On this bacterial nucleotidyltransferase substrate-binding protein, the binder covers a stretch of surface built mostly from helices. Part of it is nonpolar, with A80, L84 and L117 offering little but carbon to lean on. Around them sit charged residues, notably the positive R83 and the negative D113, so a binder has to satisfy both greasy and charged neighbors within a small area. Structures and outcomes alike are computed, not measured: each verdict reflects how favorably a structure prediction model rates a variant's interface, and whether any of these designs really binds is unknown.

The target's sequence is: MERLKKRLEVAKKALMTLQELESEPESKMRRDATIQRFEYSFEAMWKAAKQYLNDIEGLDLGSPKGVIRACFQVGLLTQAQTRLALAMTDARNLTSHTYNESLADNIFSKIKDYHTLMSECLNSLETKILSLSDSDD

The binder is a nanobody, a single antibody domain that usually makes contact through three loops, CDR1, CDR2 and CDR3. Residues are numbered straight along each chain, not by an antibody scheme.

The starting binder's sequence is: QVQLVESGGGLVQPGRSLRLSCAASGYSISNYIVAWYRQAPGKQRELVASILSGGGTDYADSVKGRFTISRDNGKNTVYLQMNSLKPEDTAVYYCNVLSKDYWGQGTQVTVSS

Backbone model:
Amino acid sequence: MERLKKRLEVAKKALMTLQELESEPESKMRRDATIQRFEYSFEAMWKAAKQYLNDIEGLDLGSPKGVIRACFQVGLLTQAQTRLALAMTDARNLTSHTYNESLADNIFSKIKDYHTLMSECLNSLETKILSLSDSDD
Amino acid sequence: QVQLVESGGGLVQPGRSLRLSCAASGYSISNYIVAWYRQAPGKQRELVASILSGGGTDYADSVKGRFTISRDNGKNTVYLQMNSLKPEDTAVYYCNVLSKDYWGQGTQVTVSS
């Protein structure tokens, strides 16, 4: 529970740093910073979801896509959210190739929707954890 | 109070078309991902199509080339154009803003001779 709460706080902070760039003027520098913050926001989120599945659902998954599919199975994600999360994982895997301008622009154009997805998943995890804490009283 | 209202369903013959509407009230959907789902009797609800806030679309294989999802942010509405309808498309159709727990009542589509 303590490790899970720490991972959720790391993920929340990462998502805040990603959102902060929305107020900056568009530029290649903003785009590249946005992709970098997407990278670490994705990492923080999937590790938080992995920790939840381990601690609460008794599931141990070794990959982001495995974690995403398990989140669907346990009711944390809808089918639409799951398809988008799998697409987001593919985008994350391509970020090492963003020296390609066309690829960088394509990834950048979707990050707002990815941020929305990750923020909703974070809220769902936090709500679930709060309901468990209330039950333990 | 957030509401989604599906409309445009009906009884049609195979090969015909219908256009479904998903109208939102109580909030703007312009910055949200919207999806259409369907549920046939005795089956699980399945994703049909989705549209990103930026306009990118995704479709289930069973409807690709026949169905088109679109949005009109000025009317706060998302549409599903369903062409070349088949009996297998018979279901209650629901729209959902990218949210785990909010569903409307749906609109019935029946494709029969």
């Amino acid at each position: 529970m303590e490790r899970l709460k720490k991972r959720l706080e790391v993920a929340k902070k990462a998502l805040m740093t990603l959102q902060e760039l929305e107020s900056e003027p568009e530029s290649k520098m903003r785009r590249d910073a946005t992709i970098q913050r997407f990278e670490y926001s994705f990492e923080a989120m999937w590790k938080a979801a992995k920790q939840y599945l381990n601690d609460i659902e008794g599931l141990d998954l070794g990959s982001p896509k495995g974690v995403i599919r398990a989140c669907f199975q346990v009711g944390l994600l809808t089918q639409a959210q799951t398809r988008l999360a799998l697409a987001m994982t593919d985008a994350r895997n391509l970020t090492s190739h963003t020296y390609n301008e066309s690829l960088a622009d394509n990834i950048f154009s979707k990050i707002k929707d990815y941020h929305t997805l990750m923020s909703e998943c974070l809220n769902s995890l936090e709500t679930k954890i709060l309901s468990l804490s209330d039950s333990d009283d | 109070q957030v509401q989604l209202v599906e409309s445009g369903g009906g009884l049609v013959q195979p090969g015909r078309s219908l256009r479904l509407s998903c109208a939102a009230s109580g909030y703007s959907i312009s910055n949200y991902i919207v999806a259409w789902y369907r549920q046939a009797p005795g089956k699980q609800r399945e994703l049909v199509a989705s549209i990103l806030s930026g306009g990118g679309t995704d479709y289930a294989d069973s409807v690709k080339g026949r169905f088109t999802i679109s949005r009109d942010n000025g009317k706060n509405t998302v549409y599903l154009q369903m062409n070349s309808l088949k009996p297998e498309d018979t279901a209650v159709y629901y729209c959902n803003v990218l949210s785990k727990d909010y569903w409307g009542q749906g609109t019935q589509v029946t494709v029969s001779s």

In the starting model, the binder's CDR1 residue I33 rests against the target's D113. In CDR2, L52 reaches the target's L84 and D113, S53 hydrogen-bonds to D113, and D58 forms a salt bridge with R83. CDR3 contributes L98, which sits against A80, Q81 and L117. The framework helps too, with L47 lying over Q79, A80 and R83. Each round tries a change on the working design, which is replaced only when the prediction improves.

The first round makes the change A35S, at the end of CDR1. The interface with A35S is likely worse than that of the working design, so alanine stays. A35 makes only slight contact with the target's A80, and with serine the model no longer settles on a trustworthy placement. Serine is barely larger but more polar, and the contacts alone don't explain the drop.

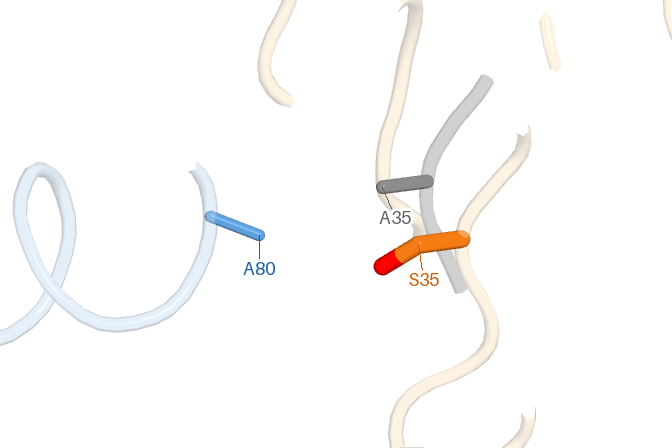
A35S beside the target's A80, with the old side chain in gray, the new one in orange and the target in blue. Here and below, any dashes link polar atoms that lie close in one sampled model; only those that persist from model to model count as bonds in the text.

Next comes D58T, in CDR2. It is a predicted loss for binding, and D58 is kept. The aspartate pairs its negative charge with the target's positive R83. Threonine is polar but uncharged, so it cannot form that salt bridge, which probably accounts for the result. The variant has no reliable pose of its own.

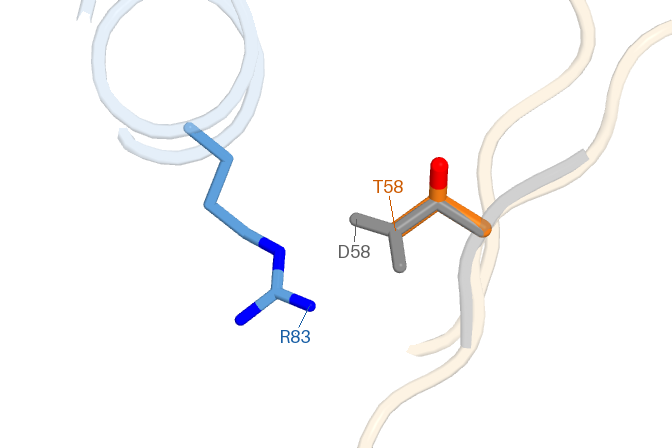
D58T near the target's R83, laid onto the earlier design's pose.

The third round turns to CDR3 with L98R. Predicted affinity after L98R stands below that of the working design, and the leucine remains. L98 nestles against the target's A80, Q81 and L117. Arginine puts a long, charged side chain where a nonpolar one was resting on largely nonpolar neighbors, a likely reason that the model finds no dependable arrangement.

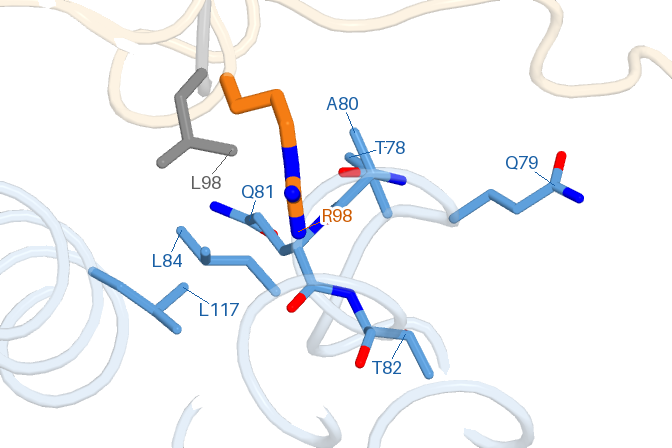
L98R among the target's T78, Q79, A80, Q81, T82, L84 and L117, laid onto the earlier design's pose.

Position 58 comes up again with D58Y. Carrying it, the binder is expected to attach to the target less firmly, so D58 stays once more. Tyrosine offers a large aromatic ring but no negative charge for the target's R83. As the pose is again uncertain, the lost charge pairing is the simplest inference, and size may matter as well.

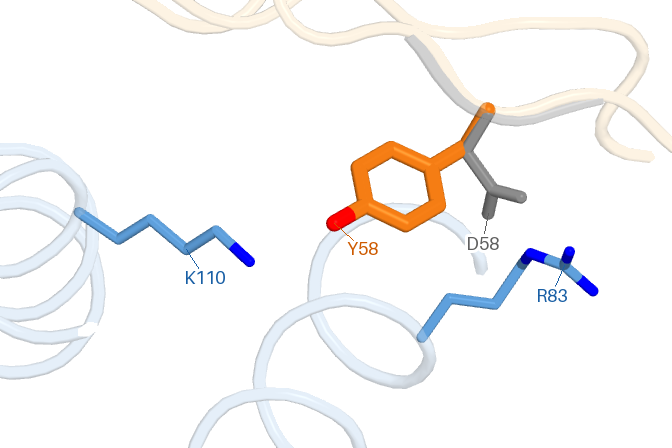
D58Y near the target's R83 and K110, laid onto the earlier design's pose.

The following round makes the change L98F. The interface with L98F is likely better than that of the working design, and the phenylalanine is carried forward. It keeps the leucine's contacts with the target's A80, Q81 and L117, adds L84, and gains a hydrogen bond from its own backbone to Q81. A larger, still nonpolar side chain plausibly covers more of this greasy patch.

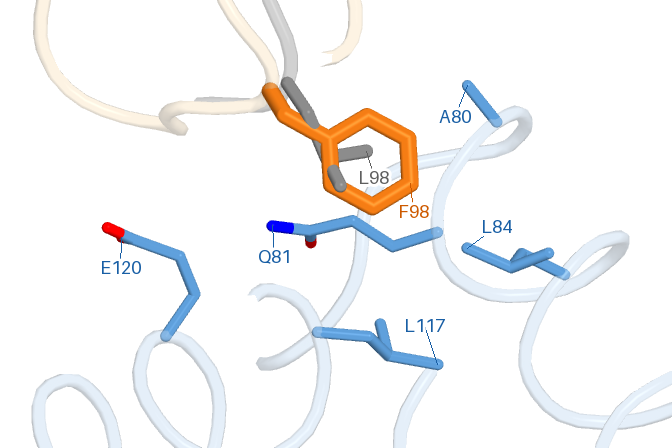
L98F against the target's A80, Q81, L84, L117 and E120.

Y32K changes a CDR1 residue. It is a predicted gain for binding and joins the working design. Neither the tyrosine nor the lysine has a lasting contact with the target, and the neighboring N31 even gives up its contact with the target's K112. The contacts therefore leave this gain unexplained.

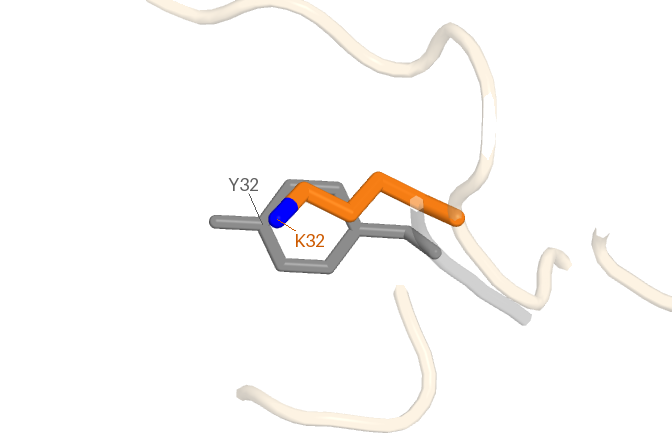
Y32K in CDR1, where no target residue is close enough to be drawn.

Now three changes arrive together: A35S in CDR1, G56T in CDR2 and F98A in CDR3. Predicted affinity after this trio stands above that of the working design, and all three are carried forward. The binder shifts on the surface. I33 leaves the target's D113 for L84, L117 and E120, while T56 gains contact with D113 and hydrogen bonds to it from both backbone and side chain. In exchange, A98 keeps only Q81 of the phenylalanine's contacts, and Y37 loses its hydrogen bonds to T78 and the backbone of A80. The new I33 and T56 contacts may outweigh those losses, but the round cannot say which change deserves the credit.

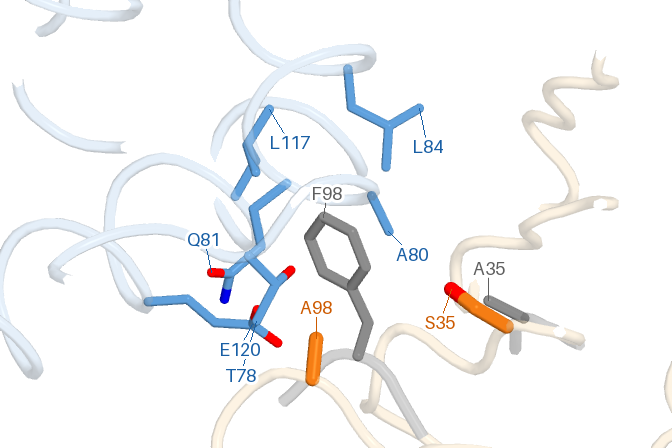
A35S and F98A with the target's T78, A80, Q81, L84, L117 and E120.

S53E tests the middle of CDR2. Carrying it, the binder is expected to attach to the target much less firmly, so S53 stays. The serine lightly touches the target's D113 and T116. Glutamate is longer and negatively charged, and repulsion from D113 is a likely reason that no trustworthy pose emerges.

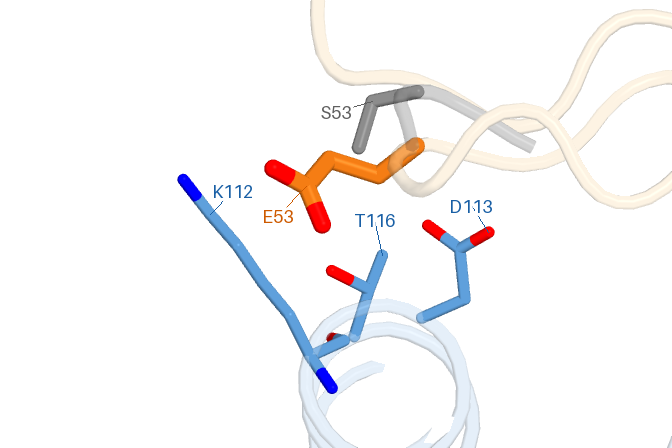
S53E near the target's K112, D113 and T116, laid onto the earlier design's pose.

One residue along is G54D. The interface with G54D is likely far worse than that of the working design, and the glycine is retained. G54 gives a backbone hydrogen bond to the target's D113. The new aspartate does find a salt bridge with K110, but it also sits close to D113, which carries the same charge. I33 loses L117 and E120, and G55 loses its backbone hydrogen bond to D113. New hydrogen bonds from Y37, S53 and A98 apparently don't make up for this.

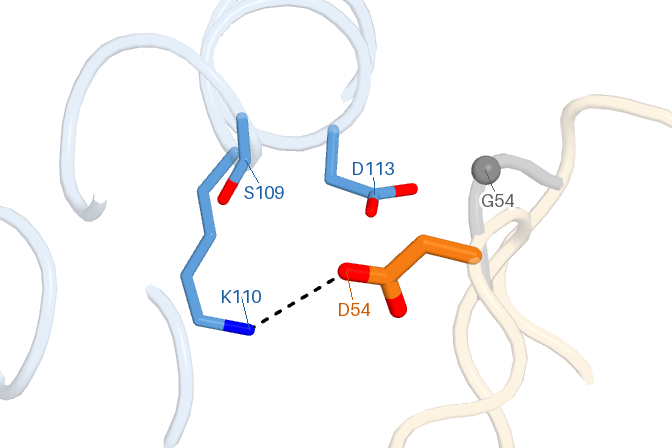
G54D near the target's S109, K110 and D113.

Two changes come next, T56L in CDR2 and D101N in CDR3. Together they are a predicted gain for binding, and both are carried forward. L56 gives up the threonine's side-chain hydrogen bond to the target's D113 but keeps the backbone one, and it now also lies against K110 and Y114. Y37 recovers its hydrogen bond to the backbone of A80. N101, like D101 before it, has no steady contact. The broader nonpolar coverage from leucine is a plausible source of the gain, though this round alone cannot separate the pair.

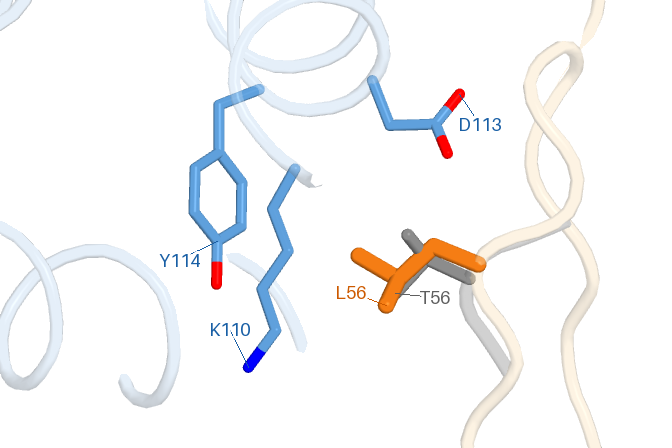
T56L against the target's K110, D113 and Y114.

G54S revisits the CDR2 glycine. Predicted affinity after G54S stands far below that of the working design, so G54 remains. On paper the serine adds something: it keeps the backbone hydrogen bond to the target's D113 and gains one from its side chain, as does S53. Yet I33 loses L84 and L117, and L56 loses K110. The extra polar contacts seem not to repay the lost nonpolar ones.

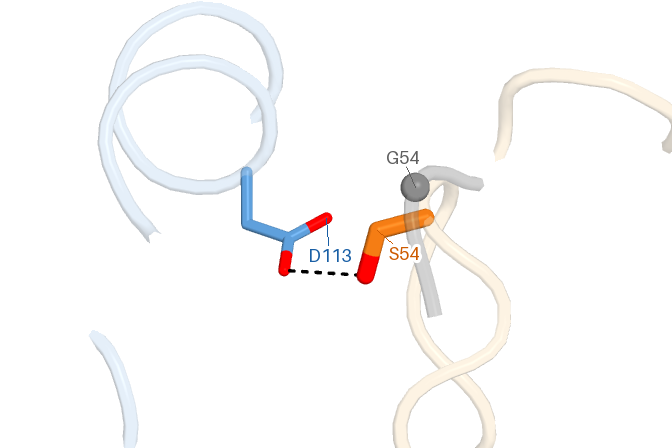
G54S beside the target's D113.

S99A is a small change in CDR3. Carrying it, the binder is expected to attach to the target more firmly, and the alanine is carried forward. Both side chains rest against the target's E120, so the listed contacts don't reveal why losing a hydroxyl group helps.

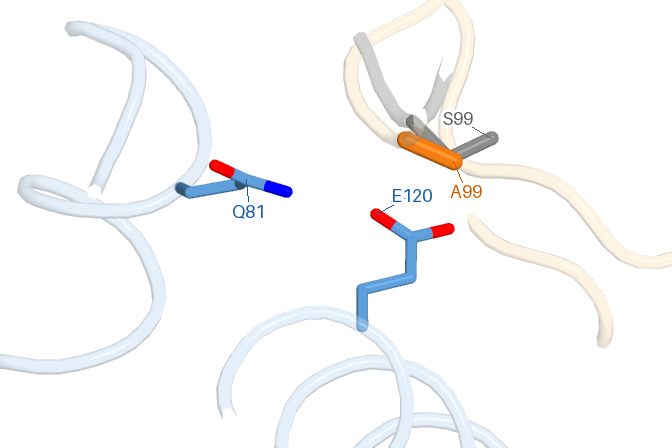
S99A near the target's Q81 and E120.

N101D restores the aspartate that CDR3 started with. The interface with N101D is likely equal to that of the working design, which keeps its asparagine. Either residue only grazes the target's T78, an uncharged neighbor, so the charge probably matters little here. That also hints that T56L, rather than D101N, supplied most of the earlier paired gain.

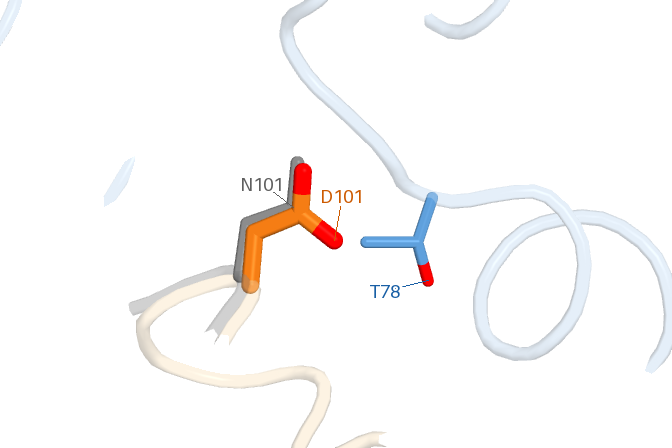
N101D near the target's T78.

G55D puts an acid beside G54. It is a large predicted loss for binding, and G55 is kept. The glycine makes light contact with the target's D113. Aspartate brings a second negative charge to that spot, and repulsion would fit the absence of a reliable pose.

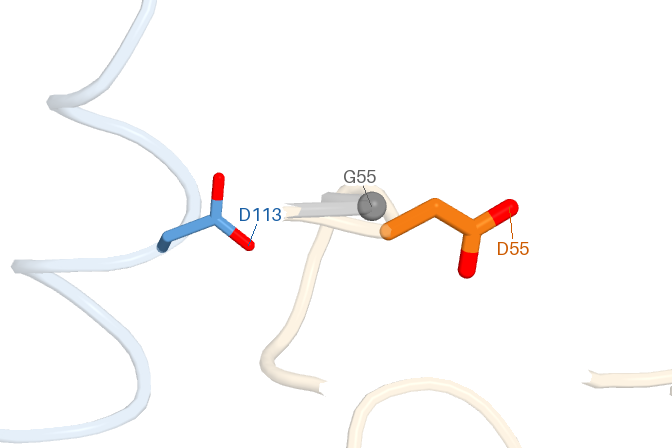
G55D near the target's D113, laid onto the earlier design's pose.

Another pair follows, S50P at the start of CDR2 and N101V in CDR3. Predicted affinity after the two stands far below that of the working design, and neither is kept. P50 actually gains contact with the target's A80, R83 and L84, and L56 picks up L84 and Y114. But I33 loses L84, L117 and E120, and V101 loses its faint touch on T78. The loss around I33 may weigh most, though the pair cannot be untangled.

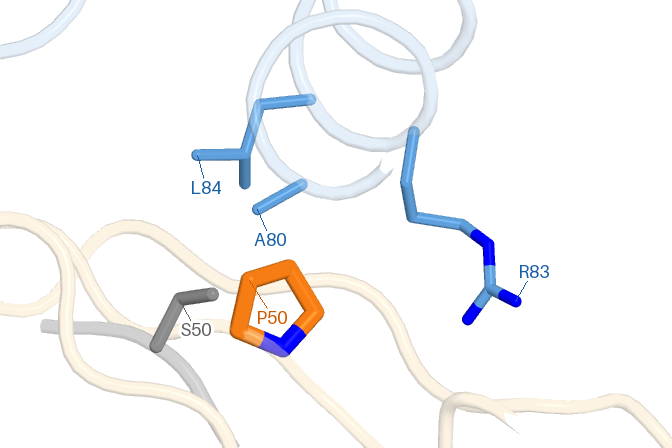
S50P against the target's A80, R83 and L84.

S53F and G54M then enlarge two neighboring CDR2 residues at once. Carrying both, the binder is expected to attach to the target much less firmly, so S53 and G54 stay. F53 spreads over the target's D113, T116, L117 and E120 in place of the serine's hydrogen bond to T116, while M54 keeps the backbone hydrogen bond to D113 and adds K112. Meanwhile I33 loses L84, L117 and E120. The bulky newcomers may be crowding it out, but their separate effects are unknown.

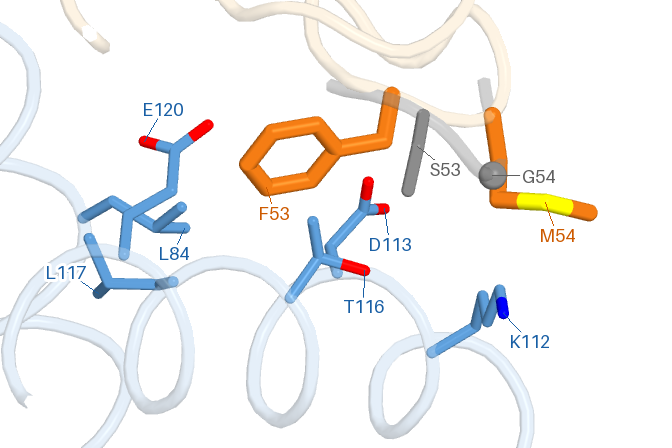
S53F and G54M with the target's L84, K112, D113, T116, L117 and E120.

The best design overall is therefore the one reached with S99A. It differs from the start by Y32K, A35S, G56L, L98A, S99A and D101N, and its predicted interface is far better than the starting one.

The best design's sequence is: QVQLVESGGGLVQPGRSLRLSCAASGYSISNKIVSWYRQAPGKQRELVASILSGGLTDYADSVKGRFTISRDNGKNTVYLQMNSLKPEDTAVYYCNVAAKNYWGQGTQVTVSS

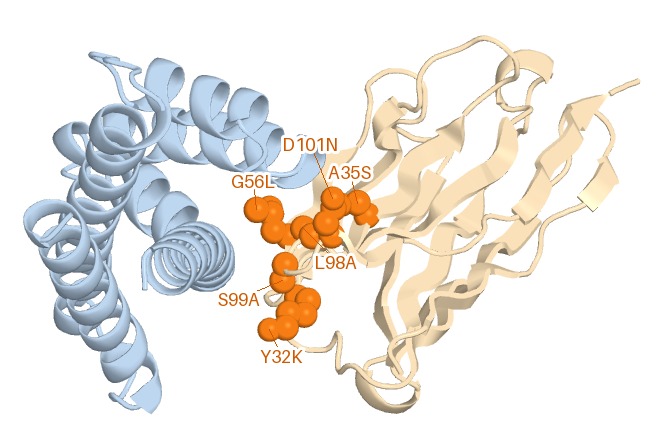
The whole complex, with the target in pale blue, the binder in pale orange and the side chains that differ from the start as orange spheres.

What does this target want from a binder? The predictions favor a nonpolar residue at 33, where isoleucine reaches the target's L84, L117 and E120; several of the large losses coincide with that contact breaking up. They favor aspartate at 58, since both uncharged replacements fare worse opposite R83. At 56, leucine looks best, covering K110 and D113 while its backbone bonds to D113.

Beside D113, small residues do best: serine at 53 and glycine at 54 and 55. Acids are the clearest thing to avoid there, as all three tried cost dearly, even the one that paired with K110. Serine at 54 fails too, and the bulky pair at 53 and 54 does no better, so added contacts are no guarantee of a better interface.

In CDR3, position 98 suits uncharged, nonpolar side chains rather than arginine. Phenylalanine improves on leucine, but alanine arrived with other changes and a shifted pose, so its own merit is unsettled. Alanine is favored at 99, and 101 accepts asparagine or aspartate equally. Serine at 35 loses alone yet belongs to a winning trio, a reminder that a residue's predicted value depends on the design around it.